# Reshaping a nanobody against a DUF190 protein

Our starting design was a nanobody, modelled with all three binding loops against a DUF190 domain-containing protein from Methylothermaceae. The structures and outcomes that follow are computed predictions, plausible but unverified by experiment.

The target sequence: MSQNHQLVRIYTLEGEAPVDDVLRFLHDEERVSGVTLIRAVAGYGDSGKLHTTALLSLSLQLPLIIEFFDTSERVAAVIPRLRERFELRHIVHWPVTVDAP

The starting nanobody: EVQLVESGGGLVQAGDSLRLSCTASGRTFGLRFYAWFRQAPGKEREFVSVIRVSRGKTDYADSVRGRFSISADSAKNTVYLQMNSLKPEDTAVYYCAVASYLDPDGRVSQGTVVHWGQGTQVTVSS

The predicted pose of the binder on its target:
Amino acid sequence: MSQNHQLVRIYTLEGEAPVDDVLRFLHDEERVSGVTLIRAVAGYGDSGKLHTTALLSLSLQLPLIIEFFDTSERVAAVIPRLRERFELRHIVHWPVTVDAP
Amino acid sequence: EVQLVESGGGLVQAGDSLRLSCTASGRTFGLRFYAWFRQAPGKEREFVSVIRVSRGKTDYADSVRGRFSISADSAKNTVYLQMNSLKPEDTAVYYCAVASYLDPDGRVSQGTVVHWGQGTQVTVSS
């Protein structure tokens, strides 16, 4: 039987979003199943400006992804509340299958 | 880092209008929530108004609703507080504040403020 789950990724940059407050919101208020913060070594967004650890980069803001998954019903409720509480640019989500015992 | 510079305070008569300005530094003006707070002598700093810059969405304390109007000019990185029908009870130091998120009521609490301006005095004489 398939499980109705969604994986969510919030794409942001160091210093742009209040990452600690978003994590606290997801953990304490929404109580989502789990949250992972992923720090990227390079990336670019709408500006086309490359963000990288290399000293030759014009930007020192590394890309960050706040990732979590939960049931589709929970995700549908959480995303609007995230957007009401925080100014977040890119939230991407898609269906996933969770292999649970 | 965000820096906030307030201006426009002064001494006015009851019934007068006054416009406060708050100019913000930095590249994230449209990604932030800006608020005005005020503090009368001997009282706690209280919420006055908030704007979500990206959407132009605003809220006001009940004591100022209908008299005060908050707005933003993204080209100038500036938030304004238009204060009409001023009363002696509006006398306070007015502070510009920036927050990264809203509380559950859709406002800014002191605990969500990232940075405060220096304050500008508004005095309303009867």

Numbering runs sequentially along each chain, without an antibody scheme. The binder sat mainly on the target's R83 to E87, where a helix gives way to a loop. From CDR2, R52 hydrogen-bonded to the target backbone, R52 formed a salt bridge with E87, and R55 and K57 paired with E84. CDR1 rested on the target's E16, F86 and E87, and CDR3 on its P18, D21, R85 and F86.

We compared each variant with the template, meaning the best design so far.

## 1. S100K

We began in CDR3, where S100 rested against the target's P18. In terms of binding the target, S100K presumably made the binder superior to the starting design, and it became the template. The lysine kept the P18 contact and formed a salt bridge with the target's D21. The likely advantage was a positive charge on a chain long enough to reach that acid.

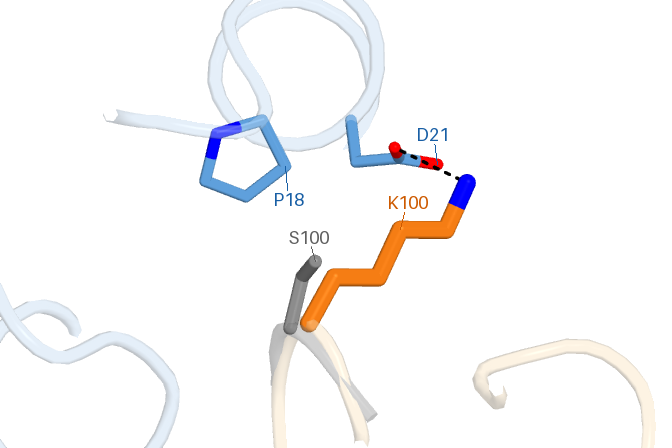
S100K beside the target's P18 and D21, with the old side chain gray, the new one orange and target residues blue. The close-ups each come from a single predicted structure, whose polar contacts are dashed; the text follows the consensus of the predictions, so the two can differ.

## 2. L31V + R32S + V113I

Of these binder residues, only L31 had a steady contact, with the target's E87. Versus the template, the variant was predicted to bind better, and we carried it forward. V31 let go of E87, S32 hydrogen-bonded to it, and I113 stayed clear. The binder's F29 also met the target's R89, and R55 bonded to the backbone of R83. A small hydrogen-bond donor may have suited E87, though no substitution was tested alone.

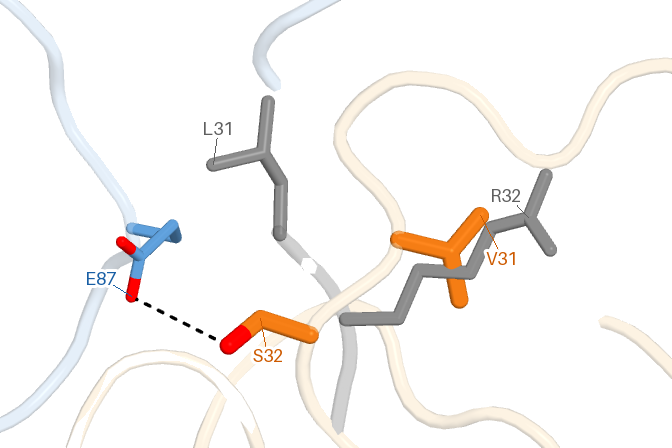
L31V + R32S near the target's E87, with the old binder laid onto the new pose.

## 3. R52I + S54T + D103S

The binder's R52 hydrogen-bonded to the target backbone at R83, E84 and F86 and paired with E87. S54 also bonded to E87, while D103 grazed R85. For this variant, predicted binding was far lower, with no reliable placement on the target. Losing the arginine was the likeliest cause, since isoleucine offers neither charge nor side-chain hydrogen bonds.

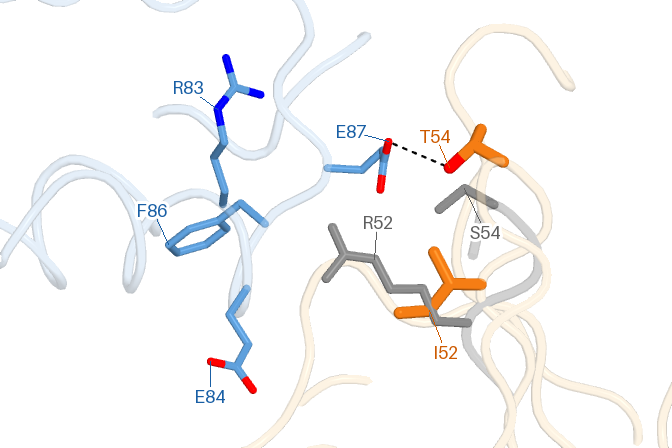
R52I + S54T with the target's R83, E84, F86 and E87.

## 4. F29A + S54A + R55Y + D103V

Here F29 lay against the target's R89, S54 bonded to E87, R55 engaged R83 and E84, and D103 brushed R85. All told, the variant was modelled to bind much more weakly, and its position became uncertain. Giving up an aromatic ring, a hydroxyl and a positive charge together may have cost too much.

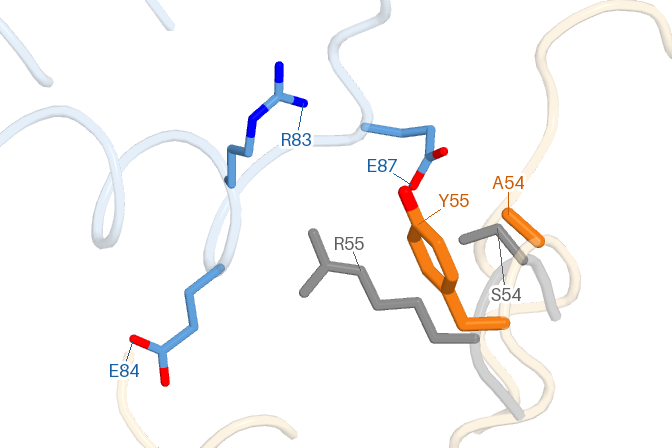
R55Y + S54A with the target's R83, E84 and E87.

## 5. F29K + F33H + L102M

The binder's F29 touched the target's R89, F33 lay on F86 and E87, and L102 hydrogen-bonded to R85 through its own backbone. These substitutions were expected to weaken binding severely, and no dependable complex emerged. Lysine may have been repelled by R89, and histidine probably made a poorer partner for the nonpolar F86.

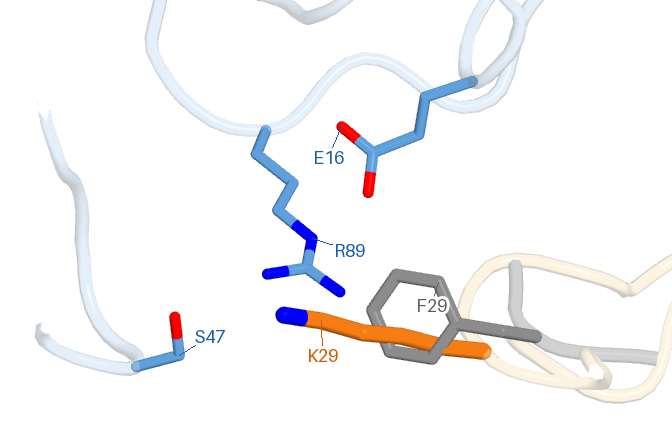
F29K with the target's E16, S47 and R89.

## 6. S54T + R55E + L102F

S54 bonded to the target's E87, R55 to R83 and E84, and L102 to R85. In binding terms, this combination presumably left the binder far inferior to the template, without a settled pose. R55E put a negative charge where a positive one had paired with E84, so repulsion was a plausible contributor.

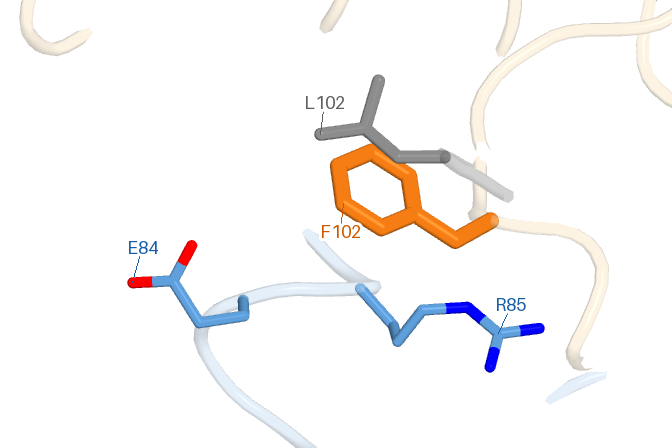
L102F near the target's E84 and R85, with the variant laid onto the earlier design's pose.

## 7. Y101F

The binder's Y101 packed against the target's D21 and F86. Versus the template, Y101F was predicted to bind about equally well, so we kept the tyrosine. Phenylalanine made the same contacts, suggesting that the ring did the work and the hydroxyl added little.

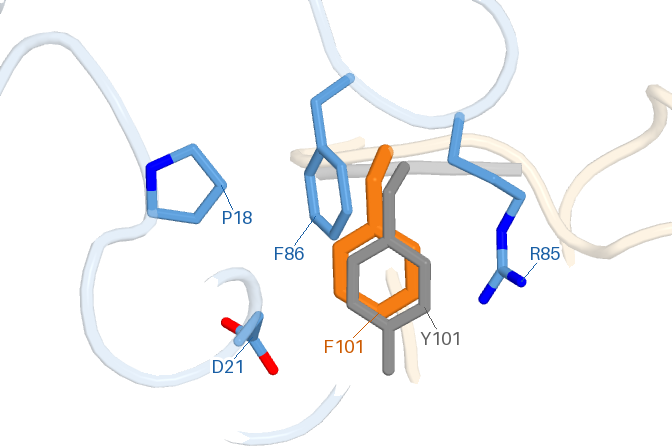
Y101F among the target's P18, D21, R85 and F86.

## 8. K100N

K100 lay along the target's P18 and held the salt bridge to D21. For K100N, computed binding was much lower, and the binder could not be placed with confidence. Asparagine is shorter and neutral, so it could not preserve that bridge. Yet the original serine had docked without one, so the lost charge probably explained only part of the drop.

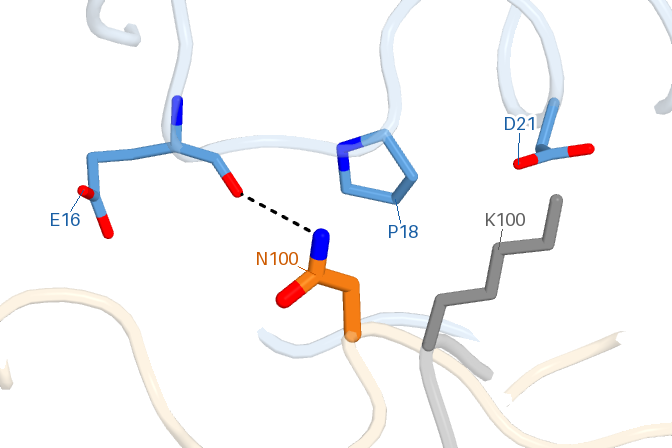
K100N with the target's E16, P18 and D21.

## 9. R27L + S54K + Y101F + V114S

R27 and V114 had no steady target contacts at this stage. S54 hydrogen-bonded to the target's E87, and Y101 touched D21 and F86. All told, the variant was predicted to bind more strongly, and it became the template.

K54 packed on E87, F101 kept the tyrosine's contacts, and L27 and S114 stayed off the target. The binder's F29 traded R89 for the target's L13, G15 and Q61, while S32 and R55 lost their hydrogen bonds to E87 and R83. Better seating of F29, or extra positive charge near E87, may have helped. Y101F alone had been neutral.

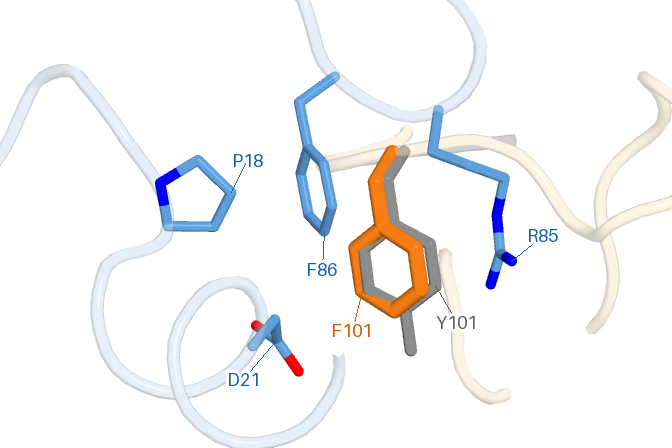
Y101F with the target's P18, D21, R85 and F86.

## 10. F101N + L102M + P104V

In CDR3, F101 covered the target's D21 and F86, L102 bonded to R85, and P104 leaned on R85. The substitutions were expected to weaken binding greatly, leaving no trustworthy pose. Asparagine removed the ring against F86, and losing proline may have loosened the loop.

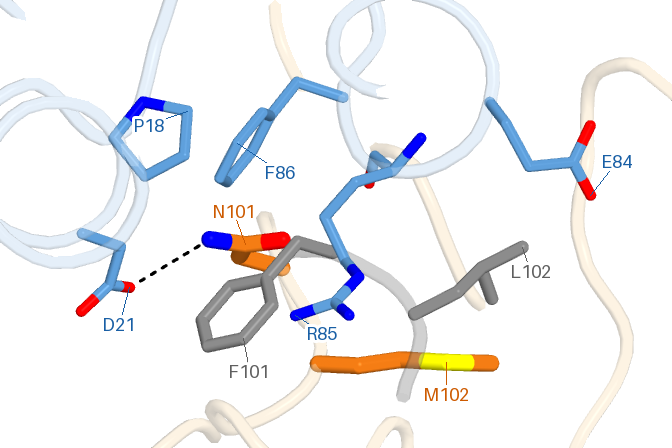
F101N + L102M with the target's P18, D21, E84, R85 and F86.

## 11. F29A + S32K + L102E

F29 now nestled against the target's L13, G15, E16 and Q61, with S32 on E87 and L102 bonded to R85. As a binder, the variant was presumably far inferior to the template, and its docking was unresolved. Alanine was likely too small to fill the phenylalanine's place, and the new charges evidently did not compensate.

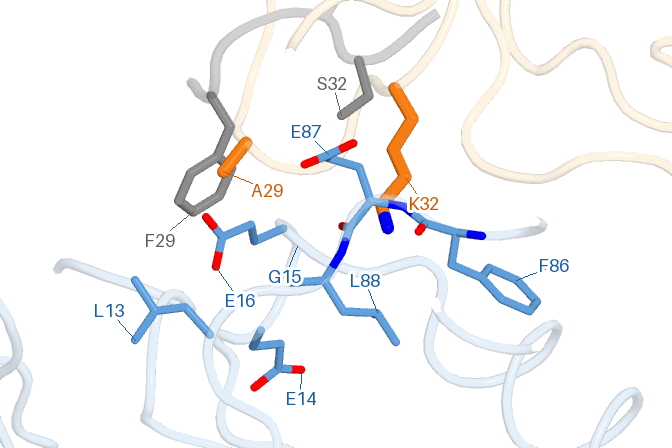
F29A + S32K near the target's L13 to E16 and F86 to L88, with the variant laid onto the earlier design's pose.

## 12. T28L + K54S + K100L

T28 touched the target's Q61, K54 touched E87, and K100 spanned P18 and D21. Versus the template, the variant was modelled to bind far worse, with no convincing fit. Serine had worked at binder position 54 before, which pointed suspicion elsewhere, particularly at a leucine unable to pair with D21.

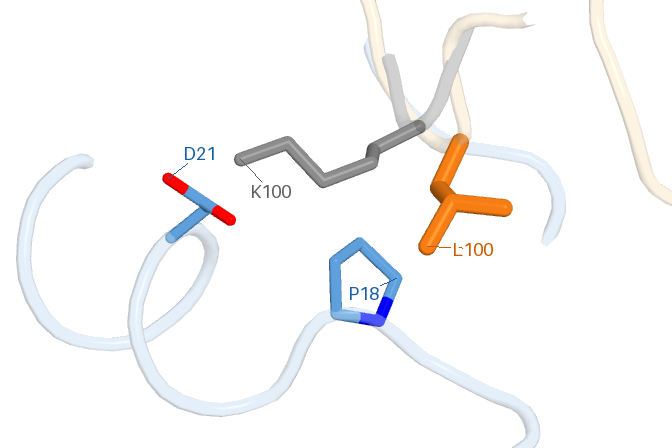
K100L near the target's P18 and D21, with the variant laid onto the earlier design's pose.

## 13. V108A + Q110L

Neither of these CDR3 residues made steady contact with the target. For V108A + Q110L, predicted binding was higher, and we adopted both. The new side chains also stayed off the target, so contacts did not explain the gain. An effect on loop shape was one possibility.

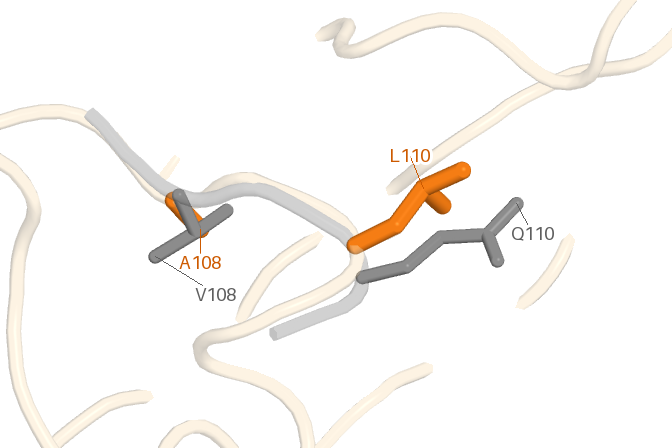
V108A + Q110L, with no target residue close enough to be drawn.

## 14. R55M + L102F

By now R55 only skimmed the target's R83, while L102 still bonded to R85. All told, the variant was computed to bind far more weakly, and no clear pose remained. A bulky ring at 102 may have disturbed the backbone pairing, although losing a positive charge near this acidic surface could also have mattered.

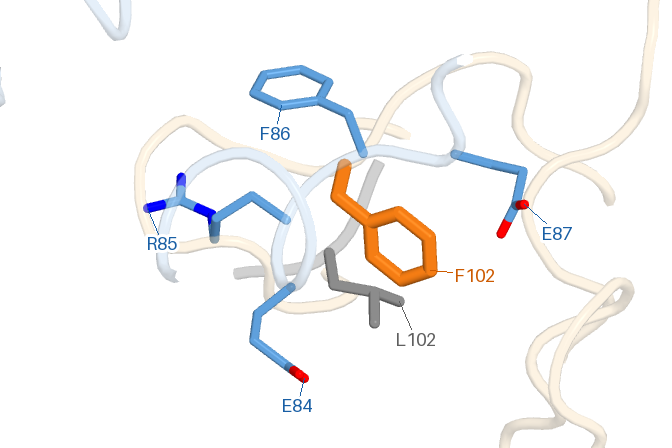
L102F near the target's E84 to E87, with the variant laid onto the earlier design's pose.

## 15. F101P + L102F

F101 rested on the target's D21 and F86, next to the backbone bonds from L102 to R85. This pair was expected to weaken binding sharply, and the binding arrangement was left in doubt. Proline removed the aromatic ring and restricted the backbone, plausibly pulling its neighbor out of line with R85.

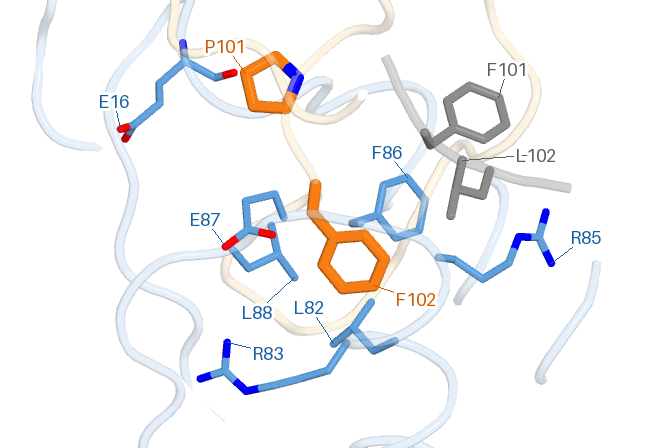
L102F + F101P near the target's E16, L82, R83 and R85 to L88, with the variant laid onto the earlier design's pose.

## 16. R52K + K100R + F101L

R52 held the target's backbone and E87, K100 engaged P18 and D21, and F101 touched D21 and F86. In terms of binding, these conservative swaps presumably made the binder far inferior to the template.

The pose shifted. K52 paired with the target's E84 but lost the backbone bonds. R100 left D21 and bonded to the backbones of G15, E16 and E87, while L101 kept the old contacts. The binder's F29 left L13, G15 and Q61 for R89. Charge alone was apparently insufficient: arginine's branched tip can bridge several backbone oxygens in a way that lysine's single amine struggles to match.

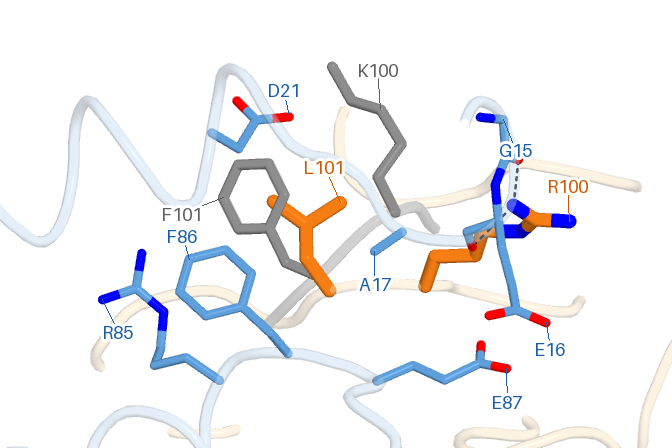
K100R + F101L with the target's G15 to A17, D21 and R85 to E87.

## 17. F29H + F33S + R55K

F29 sat against the target's L13, G15, E16 and Q61, F33 covered F86 and E87, and R55 barely reached R83. Versus the template, the variant was predicted to bind much worse, with no secure placement. Making both CDR1 phenylalanines more polar, and one much smaller, probably undermined their packing.

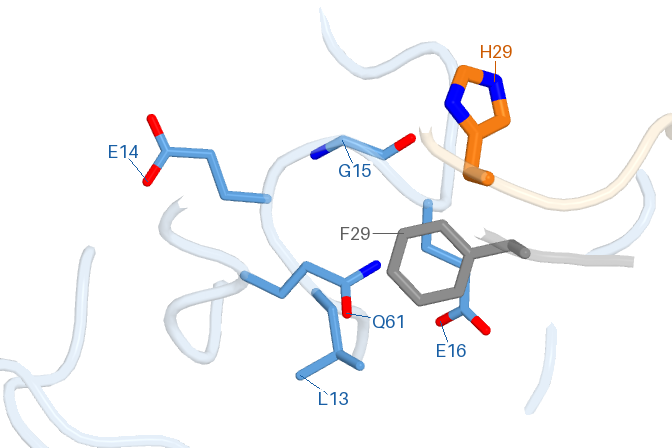
F29H with the target's L13 to E16 and Q61.

## 18. F33R + R52Y + L102D

F33 lay on the target's F86 and E87, R52 gripped its backbone and E87, and L102 bonded to R85. For this variant, expected binding was far lower, and no credible pose was found. Tyrosine could not reproduce the arginine's bonding, and charges replaced nonpolar side chains at both other sites, so any of these could have contributed.

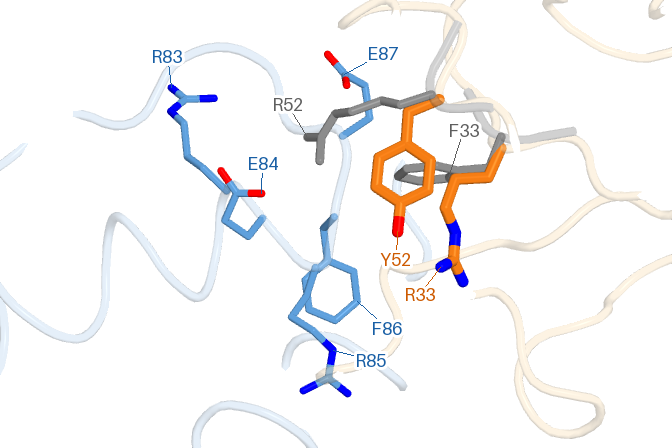
R52Y + F33R near the target's R83 to E87, with the variant laid onto the earlier design's pose.

## What this target wants from a binder

The best design was variant 13, which combined the substitutions from variants 1, 2, 9 and 13. It was predicted to bind far better than the start, with a confidently modelled interface.

Its sequence: EVQLVESGGGLVQAGDSLRLSCTASGLTFGVSFYAWFRQAPGKEREFVSVIRVKRGKTDYADSVRGRFSISADSAKNTVYLQMNSLKPEDTAVYYCAVAKFLDPDGRASLGTISHWGQGTQVTVSS

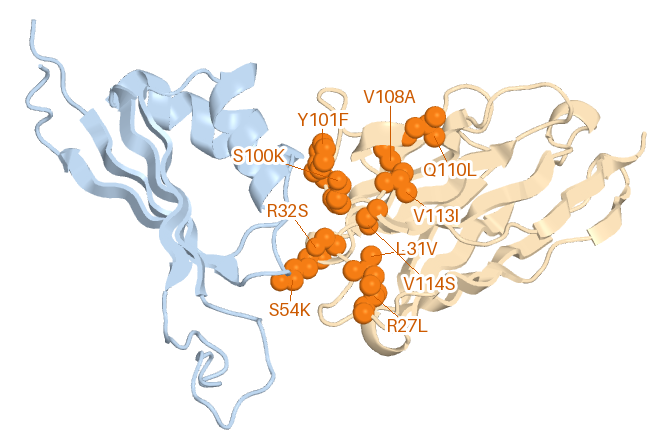
The final complex, with the target pale blue, the binder pale orange and side chains that differ from the start as orange spheres.

The predictions favored positive side chains matched to the target's acids: lysine at binder position 100 for D21, lysine at 57 for E84, and arginine at 52 for E87 and the nearby backbone. Only the lysine at 100 was tested in isolation.

They also favored aromatic packing, with the binder's F29 against the target's L13, G15, E16 and Q61, F33 against F86 and E87, and either phenylalanine or tyrosine at 101 against D21 and F86. The binder's L102 and P104 held the target's R85. Every variant that replaced L102 was predicted to bind far worse, though each carried other changes too.

The predictions argued against shrinking these rings or making them polar, removing the charge at 52 or 100, assuming lysine and arginine were interchangeable, and disturbing CDR3 where its backbone met the target's R85.